Target, a Pseudomonadota antibiotic biosynthesis monooxygenase (possibly one domain of it): MIHAHPGRQEDAFQAIQEVVHYVARTKPGFLWSNLAKSTDGKTVVNIEAISGAGKVDEFFSDPVFVEKFRKLDAVSTSEFHTYQVDDLVLPGLPAA

Starting nanobody, numbered sequentially along the chain: EVQLVESGGGLVQAGGSLRLSCVASGIKLSDDFAAWYRQPPGNERDWVATIFRNFTFFADSVKGRFTVSRDNAKNTLYLQMNSLEPEDTATYYCWDDEDNIWGQGTLVTVSS

Predicted structure:
């Protein structure tokens, strides 16, 4: 979850987008990401899927990643959590 | 003058503990990113740990055994190393992202 500074949502979005595209090009285990801006202009969400070969902690060993992340941090405050996927609901799937 | 000085290294037996310090002068350690690296004898420098604000990140080889902390009042980065193994033998360096500078290193030798 990325809390953009007031008026800085687009800057925060572009900054996290640059980070995620770099990760997608360079890091093992990247599967996909969904980047979204809140409609109230305040937040950006990056939901990133990483396989078992992906080691998110090791991203912070890479100075290029760190510099891109600093650009994000200049315009926002970030929270990150690792989640276990418990359910995926799609149209037309049988109800359990 | 900008300087990072590591200290606290030495000879320790396997299973032992050491606490490394990195004191910065001429700069303020980054509130955002600071890190520890190590260079085993005859090998390339490997990442050990990163601290970013109140988050910490570790290489798999040290996760659960090492912790990292920062004292902004003392402009000092710490690495607490527990359950040391001979493979942890290396020269340990601190690194500050802001100026991309390194210290001279402190040698840690872990005997079996």
């Amino acid at each position: 979850m990325i809390h953009a500074h007031p008026g800085r949502q687009e800057d925060a979005f572009q900054a996290i987008q640059e980070v995620v595209h770099y990760v997608a090009r360079t890091k093992p285990g990247f599967l996909w990401s969904n980047l979204a801006k809140s409609t109230d202009g305040k937040t950006v969400v990056n939901i990133e899927a990483i396989s078992g070969a992906g080691k998110v902690d090791e991203f912070f060993s890479d100075p290029v990643f760190v510099e891109k992340f600093r650009k994000l941090d200049a315009v926002s405050t970030s929270e990150f959590h690792t989640y276990q996927v418990d359910d995926l609901v799609l149209p037309g799937l049988p109800a359990a | 003058e900008v300087q990072l000085v590591e200290s606290g290294g030495g000879l320790v037996q396997a299973g032992g503990s050491l606490r490394l310090s990195c004191v910065a002068s001429g700069i303020k350690l980054s509130d955002d990113f600071a890190a520890w690296y190590r260079q085993p004898p005859g090998n390339e420098r490997d990442w050990v740990a990163t601290i970013f604000r109140n988050f910490t990140f570790f290489a798999d080889s040290v996760k659960g055994r090492f912790t990292v902390s920062r004292d902004n009042a003392k402009n000092t980065l710490y690495l607490q190393m527990n359950s040391l193994e001979p493979e942890d033998t290396a020269t340990y360096y601190c690194w500050d992202d802001e100026d991309n500078i390194w210290g001279q290193g402190t040698l840690v030798t872990v005997s079996s």

The target site comprised helical residues Asp57, Glu58, Phe60, Ser61, Val66, Phe69, Arg70, Asp73 and Ala74, a strand from Ser76 to Glu79, and loop residues Phe80 and His81. All structures, and the effect of every sequence change, were computed rather than measured.

The first step tried T50I/F55W in CDR2. The starting nanobody had no reliable placement on the target, so neither old residue had known contacts. The pair left it a weaker predicted binder, still unplaced and offering no structural explanation. The starting sequence remained the working design.

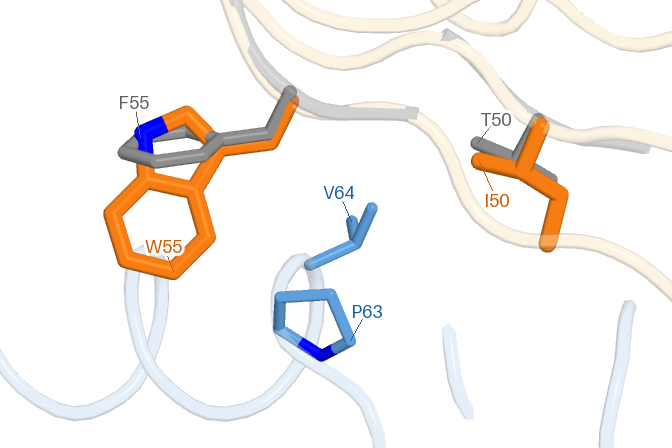
T50I/F55W near target Pro63 and Val64, with the old binder overlaid on the new pose; old side chains are gray, new ones orange and target residues blue. Throughout, dashed lines are the polar contacts of just the one model drawn; the discussion ignores those that don't recur across predictions.

K28T/F52Y/E98Y changed one residue in each CDR, again with no earlier contacts to consult. It counted as an upgrade to predicted binding and became the working design. Binder Tyr52 lay against target Phe60, Val66, Phe69 and Arg70 and hydrogen-bonded to Asp73, while binder Thr28 and Tyr98 made no consistent contact. A ring with a polar tip plausibly suited this greasy patch with an acidic edge, though no replacement was tested alone.

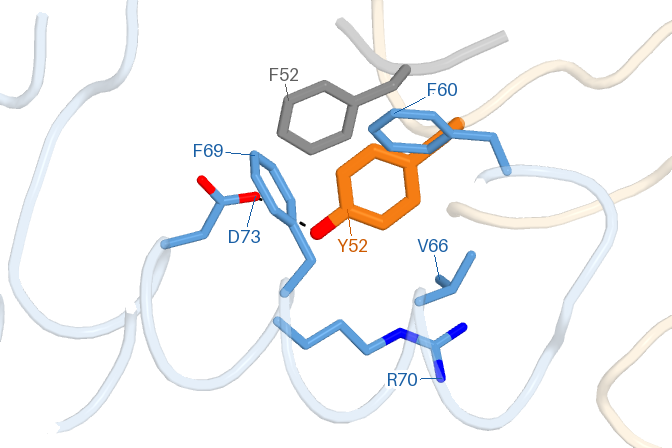
F52Y with target Phe60, Val66, Phe69, Arg70 and Asp73.

Y52I/F57Y/F58N altered that tyrosine and two neighbours: binder Phe57 had rested on target Asp57 and Phe60, and binder Phe58 had bonded to target Asp57 through its backbone. The step seemed to diminish predicted affinity sharply and was dropped. No dependable pose remained, perhaps because isoleucine supplied neither ring nor hydroxyl.

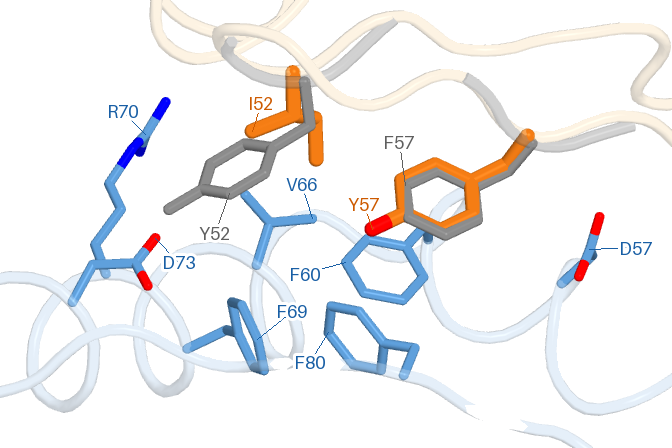
Y52I/F57Y overlaid on the earlier pose, with target Asp57, Phe60, Phe69 and Asp73.

In D32N/F33Y/F58Y, binder Asp32 had formed a salt bridge with target Arg70, Phe33 had touched target Pro63 and Val66, and Phe58 had its backbone bond. This left a much weaker predicted binder and was discarded. Placement became uncertain; the lost charge or a hydroxyl against nonpolar residues could have been responsible.

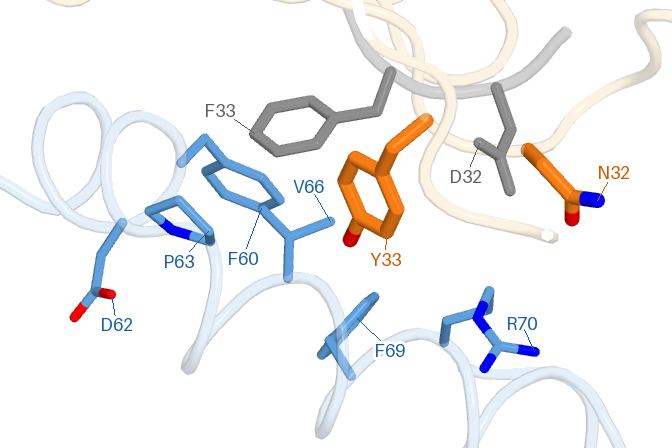
F33Y and D32N with target Pro63, Val66 and Arg70.

Y52V/F57L/F58W/D97L revisited the three CDR2 contacts and replaced binder Asp97, another salt-bridge partner of target Arg70. It was a major downgrade to modelled binding and was not kept. The pose dissolved, possibly because two smaller aliphatic side chains covered the target's phenylalanines poorly.

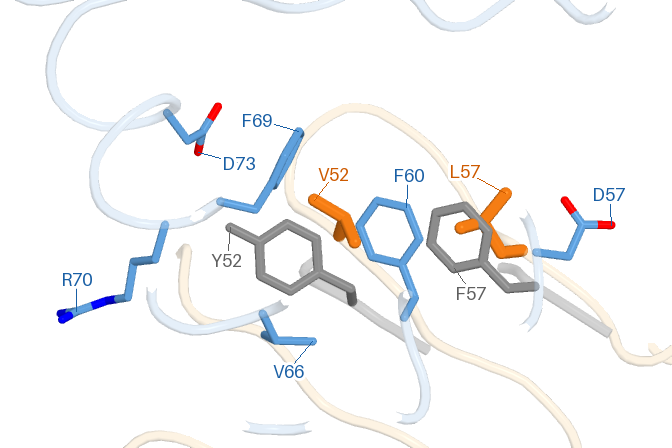
Y52V and F57L with target Asp57, Phe60, Phe69 and Asp73.

F33I/Y52F/N54G/D97A changed the binder's ring on target Val66, its hydroxyl at Asp73, a non-contacting asparagine and one bridge to Arg70. Predicted affinity fell steeply, and the working design stood. With no trustworthy pose, the missing hydroxyl was one suspect among four changes.

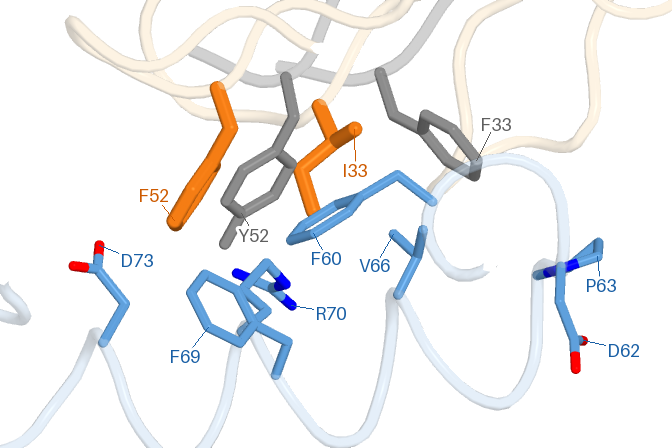
Y52F and F33I with target Pro63, Val66, Phe69 and Asp73.

D32N/F33I/F55Y/F58Y combined three previously tried replacements with one at binder Phe55, which had leaned on target Phe80. It left a stronger predicted binder and was carried forward. Binder Ile33 met target Val66 and Phe69, Tyr55 covered Glu79 and Phe80, and Tyr58 kept the backbone bond. Binder Asn32 lost the salt bridge, and Tyr37 and Thr50 lost bonds to the target backbone. However, binder Trp47, Tyr52 and Arg53 gained packing on target Phe60, Phe80 and Thr77, respectively, suggesting a shift toward the strand. Since D32N/F58Y had also appeared in the fourth step, the difference lay at positions 33 or 55.

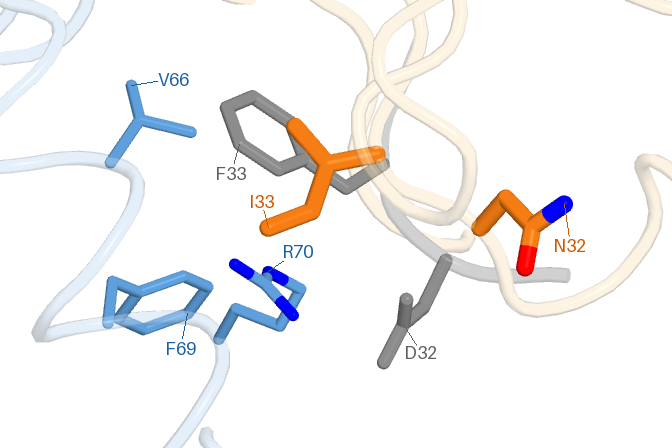
F33I and D32N with target Val66, Phe69 and Arg70, the old binder overlaid on the new pose.

In F57I/Y98F, binder Phe57 had spanned target Asp57, Phe60 and Phe80, while Tyr98 had only grazed Arg70. The pair was a large downgrade to predicted binding and was set aside. No clear pose survived, perhaps because isoleucine could not bridge the two target rings.

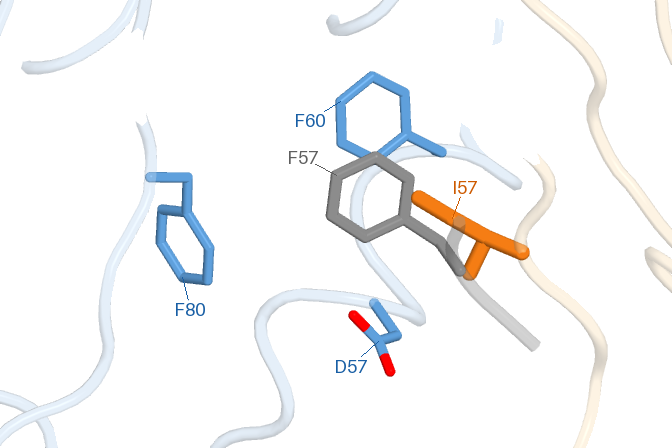
F57I with target Asp57, Phe60 and Phe80.

Y52Q/Y98F repeated the CDR3 replacement and changed binder Tyr52, which by then packed against target Phe69, Asp73 and Phe80 and hydrogen-bonded to Asp73 and the Ser78 backbone. It seemed to diminish modelled affinity greatly and was dropped. The binder again lacked a settled position. Glutamine offered hydrogen bonding without a ring, but Y98F, shared with the previous step, could also have explained both results.

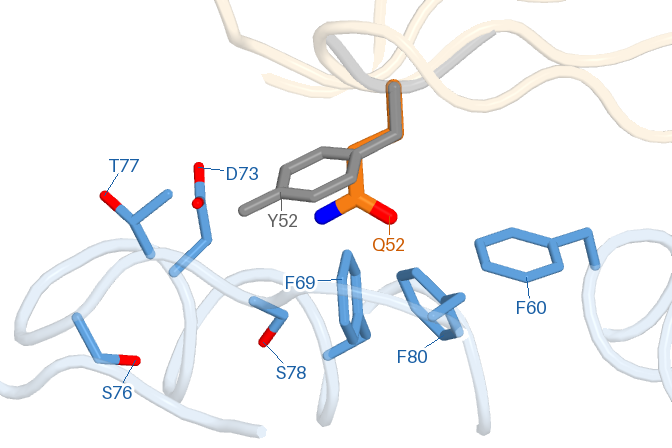
Y52Q overlaid on the earlier pose, with target Phe69, Asp73, Ser78 and Phe80.

D31R/D97A removed two binder acids: Asp31 had no regular partner, and Asp97 had touched target Val66 and paired with Arg70. This left a stronger predicted binder, the new working design. Arg31 stayed free, Ala97 merely brushed those two target residues, and Ile33 left Val66. Binder Asn32 gained packing and a hydrogen bond with target Asp73, and Tyr55 bonded to the Phe80 backbone. Less negative charge may have suited a site bearing several acids.

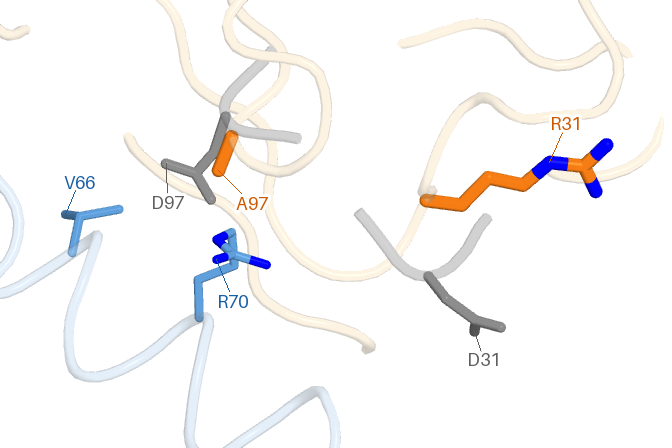
D97A and D31R with target Val66 and Arg70.

S30G/A34L/N54G involved three binder residues without lasting target contact. It was an upgrade to computed binding and was retained. The new residues made no steady contact either, and binder Tyr55 lost its backbone bond, so contacts did not explain the gain. Altered loop shape was one possibility.

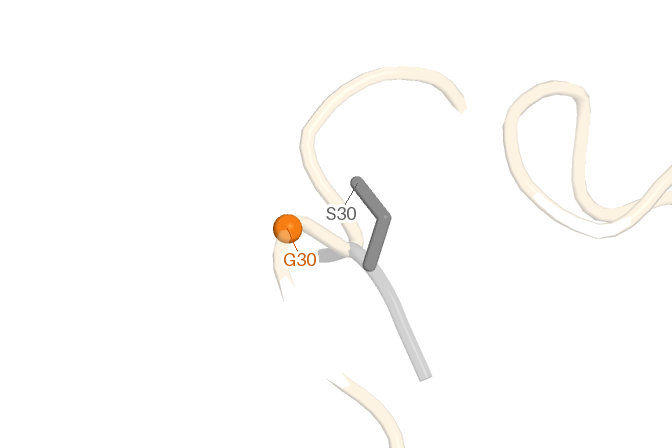
S30G, with no target residue close enough to be drawn.

I33L/Y52L/Y58D/Y98L changed the central tyrosine, the backbone-bonded Tyr58, and two more binder residues: Ile33 had touched target Phe69 and Arg70, and Tyr98 had settled against Arg70 and Asp73, hydrogen-bonding to the latter. Predicted affinity dropped heavily, and the step was abandoned. The pose was lost, plausibly because two bonds to target Asp73 disappeared and a new acid sat near target Asp57.

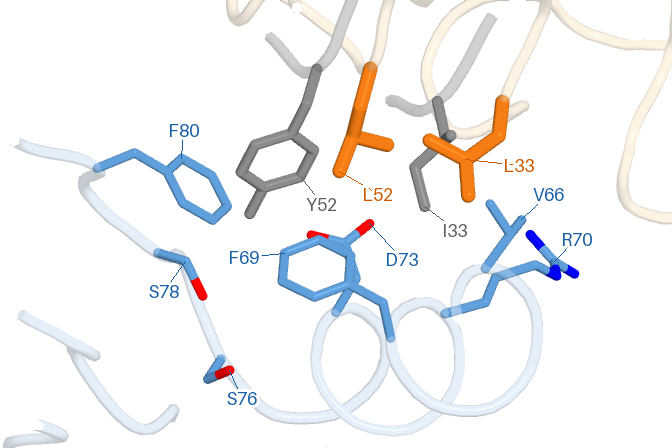
Y52L and I33L with target Phe69, Arg70, Asp73 and Phe80.

In R53N/F57Y, binder Arg53 had formed a salt bridge with target Asp73 and packed and hydrogen-bonded with Thr77, while Phe57 lay across Asp57, Phe60 and Phe80. The pair left a far weaker predicted binder and was discarded. Binder Tyr57 kept those contacts, but Asn53 only skimmed target Thr77 and Ser78. Binder Asn32 released Asp73, and Arg31 took up a salt bridge there and bonds to the target backbone. Losing the long, charged Arg53 seemed the likelier cause.

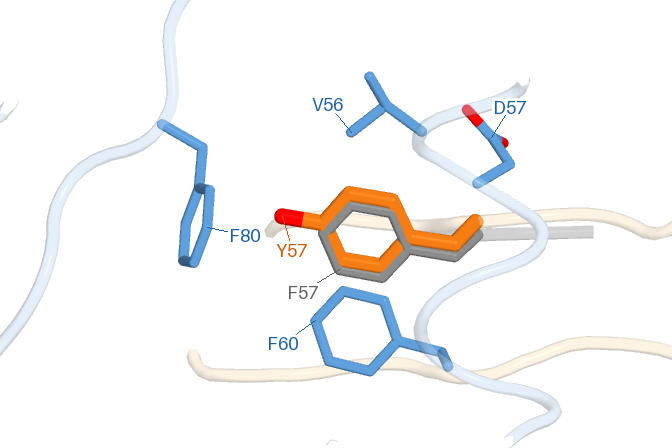
F57Y with target Asp57, Phe60 and Phe80.

Y52W/F57M/Y58H/Y98L replaced both binder tyrosines bonded to target Asp73, the ring on Phe60 and Phe80, and the residue backbone-bonded to Asp57. It was a severe downgrade to predicted binding and was not adopted. No reliable pose emerged; tryptophan may have been unable to reproduce tyrosine's bonding geometry, though the other changes obscured this.

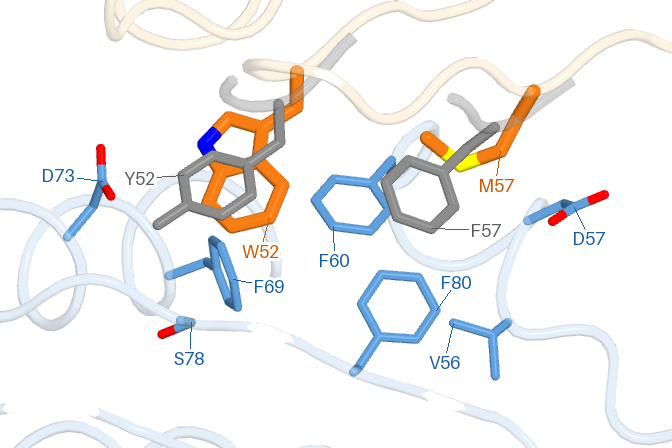
Y52W and F57M with target Phe60, Phe69, Asp73 and Phe80.

Y52I/W95Y changed binder Tyr52 together with Trp95, which had rested on target Val66. It seemed to diminish modelled affinity markedly, leaving the working design unchanged. Binder Ile52 touched only target Phe60 and Phe69, and Tyr95 had no steady partner. Binder Asn32 lost target Asp73, and Arg53 lost its bond to Thr77, suggesting that Tyr52 had helped organize the surrounding polar contacts.

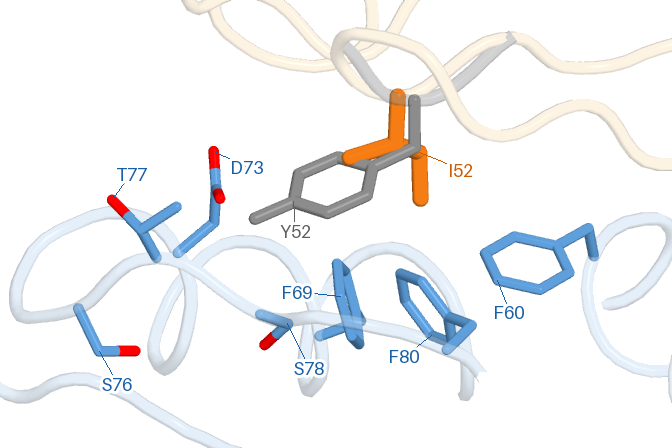
Y52I with target Phe60, Phe69, Asp73, Ser78 and Phe80.

T50I/R53Y replaced binder Thr50, which had touched target Phe60, and Arg53, the partner of Asp73 and Thr77. It left a much weaker predicted binder, without a dependable pose, and was dropped. Tyrosine could not supply the salt bridge, although T50I had also accompanied the first step's decline.

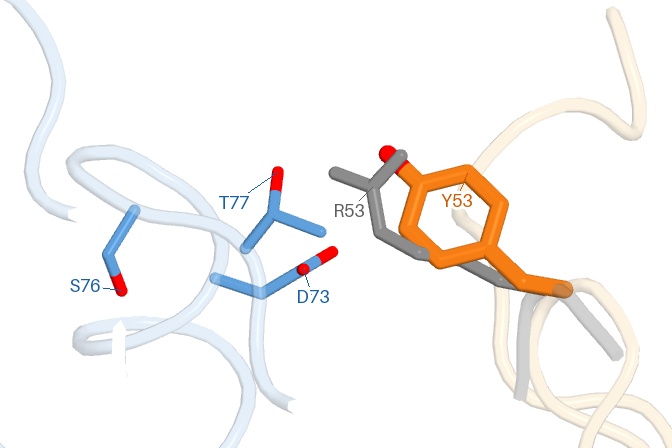
R53Y with target Asp73, Ser76 and Thr77.

The best design came from the eleventh step. It combined K28T/F52Y/E98Y, D32N/F33I/F55Y/F58Y, D31R/D97A and S30G/A34L/N54G, and was predicted to bind far better than the start, with a confidently modelled interface.

Final sequence: EVQLVESGGGLVQAGGSLRLSCVASGITLGRNILAWYRQPPGNERDWVATIYRGYTFYADSVKGRFTVSRDNAKNTLYLQMNSLEPEDTATYYCWDAYDNIWGQGTLVTVSS

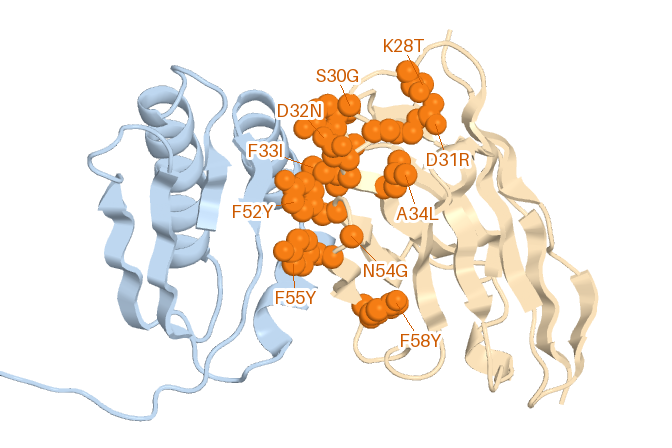
The whole final complex, with the target pale blue, the binder pale orange and side chains differing from the start as orange spheres.

The predictions favored a binder that covered the target's exposed phenylalanines and surrounded its Asp73 with polar partners. Tyrosine at binder position 52 did both, and every step replacing it fared much worse, though always alongside other changes. Binder Arg53, Asn32 and Tyr98 supplied a positive charge and hydrogen bonds to Asp73. The binder's Phe57, Tyr55, Trp47 and Thr50 covered target Phe60 and Phe80, while Ile33 and Trp95 provided nonpolar contact at Phe69 and Val66. Binder Lys63 and the Tyr58 backbone held target Asp57; binder Asp60 sat near the like-charged target Glu58, an untested liability.

Salt bridges to target Arg70 appeared dispensable. The predictions argued against combinations that removed the ring or hydroxyl at binder positions 52 and 98, the ring at 57, or the positive charge at 53.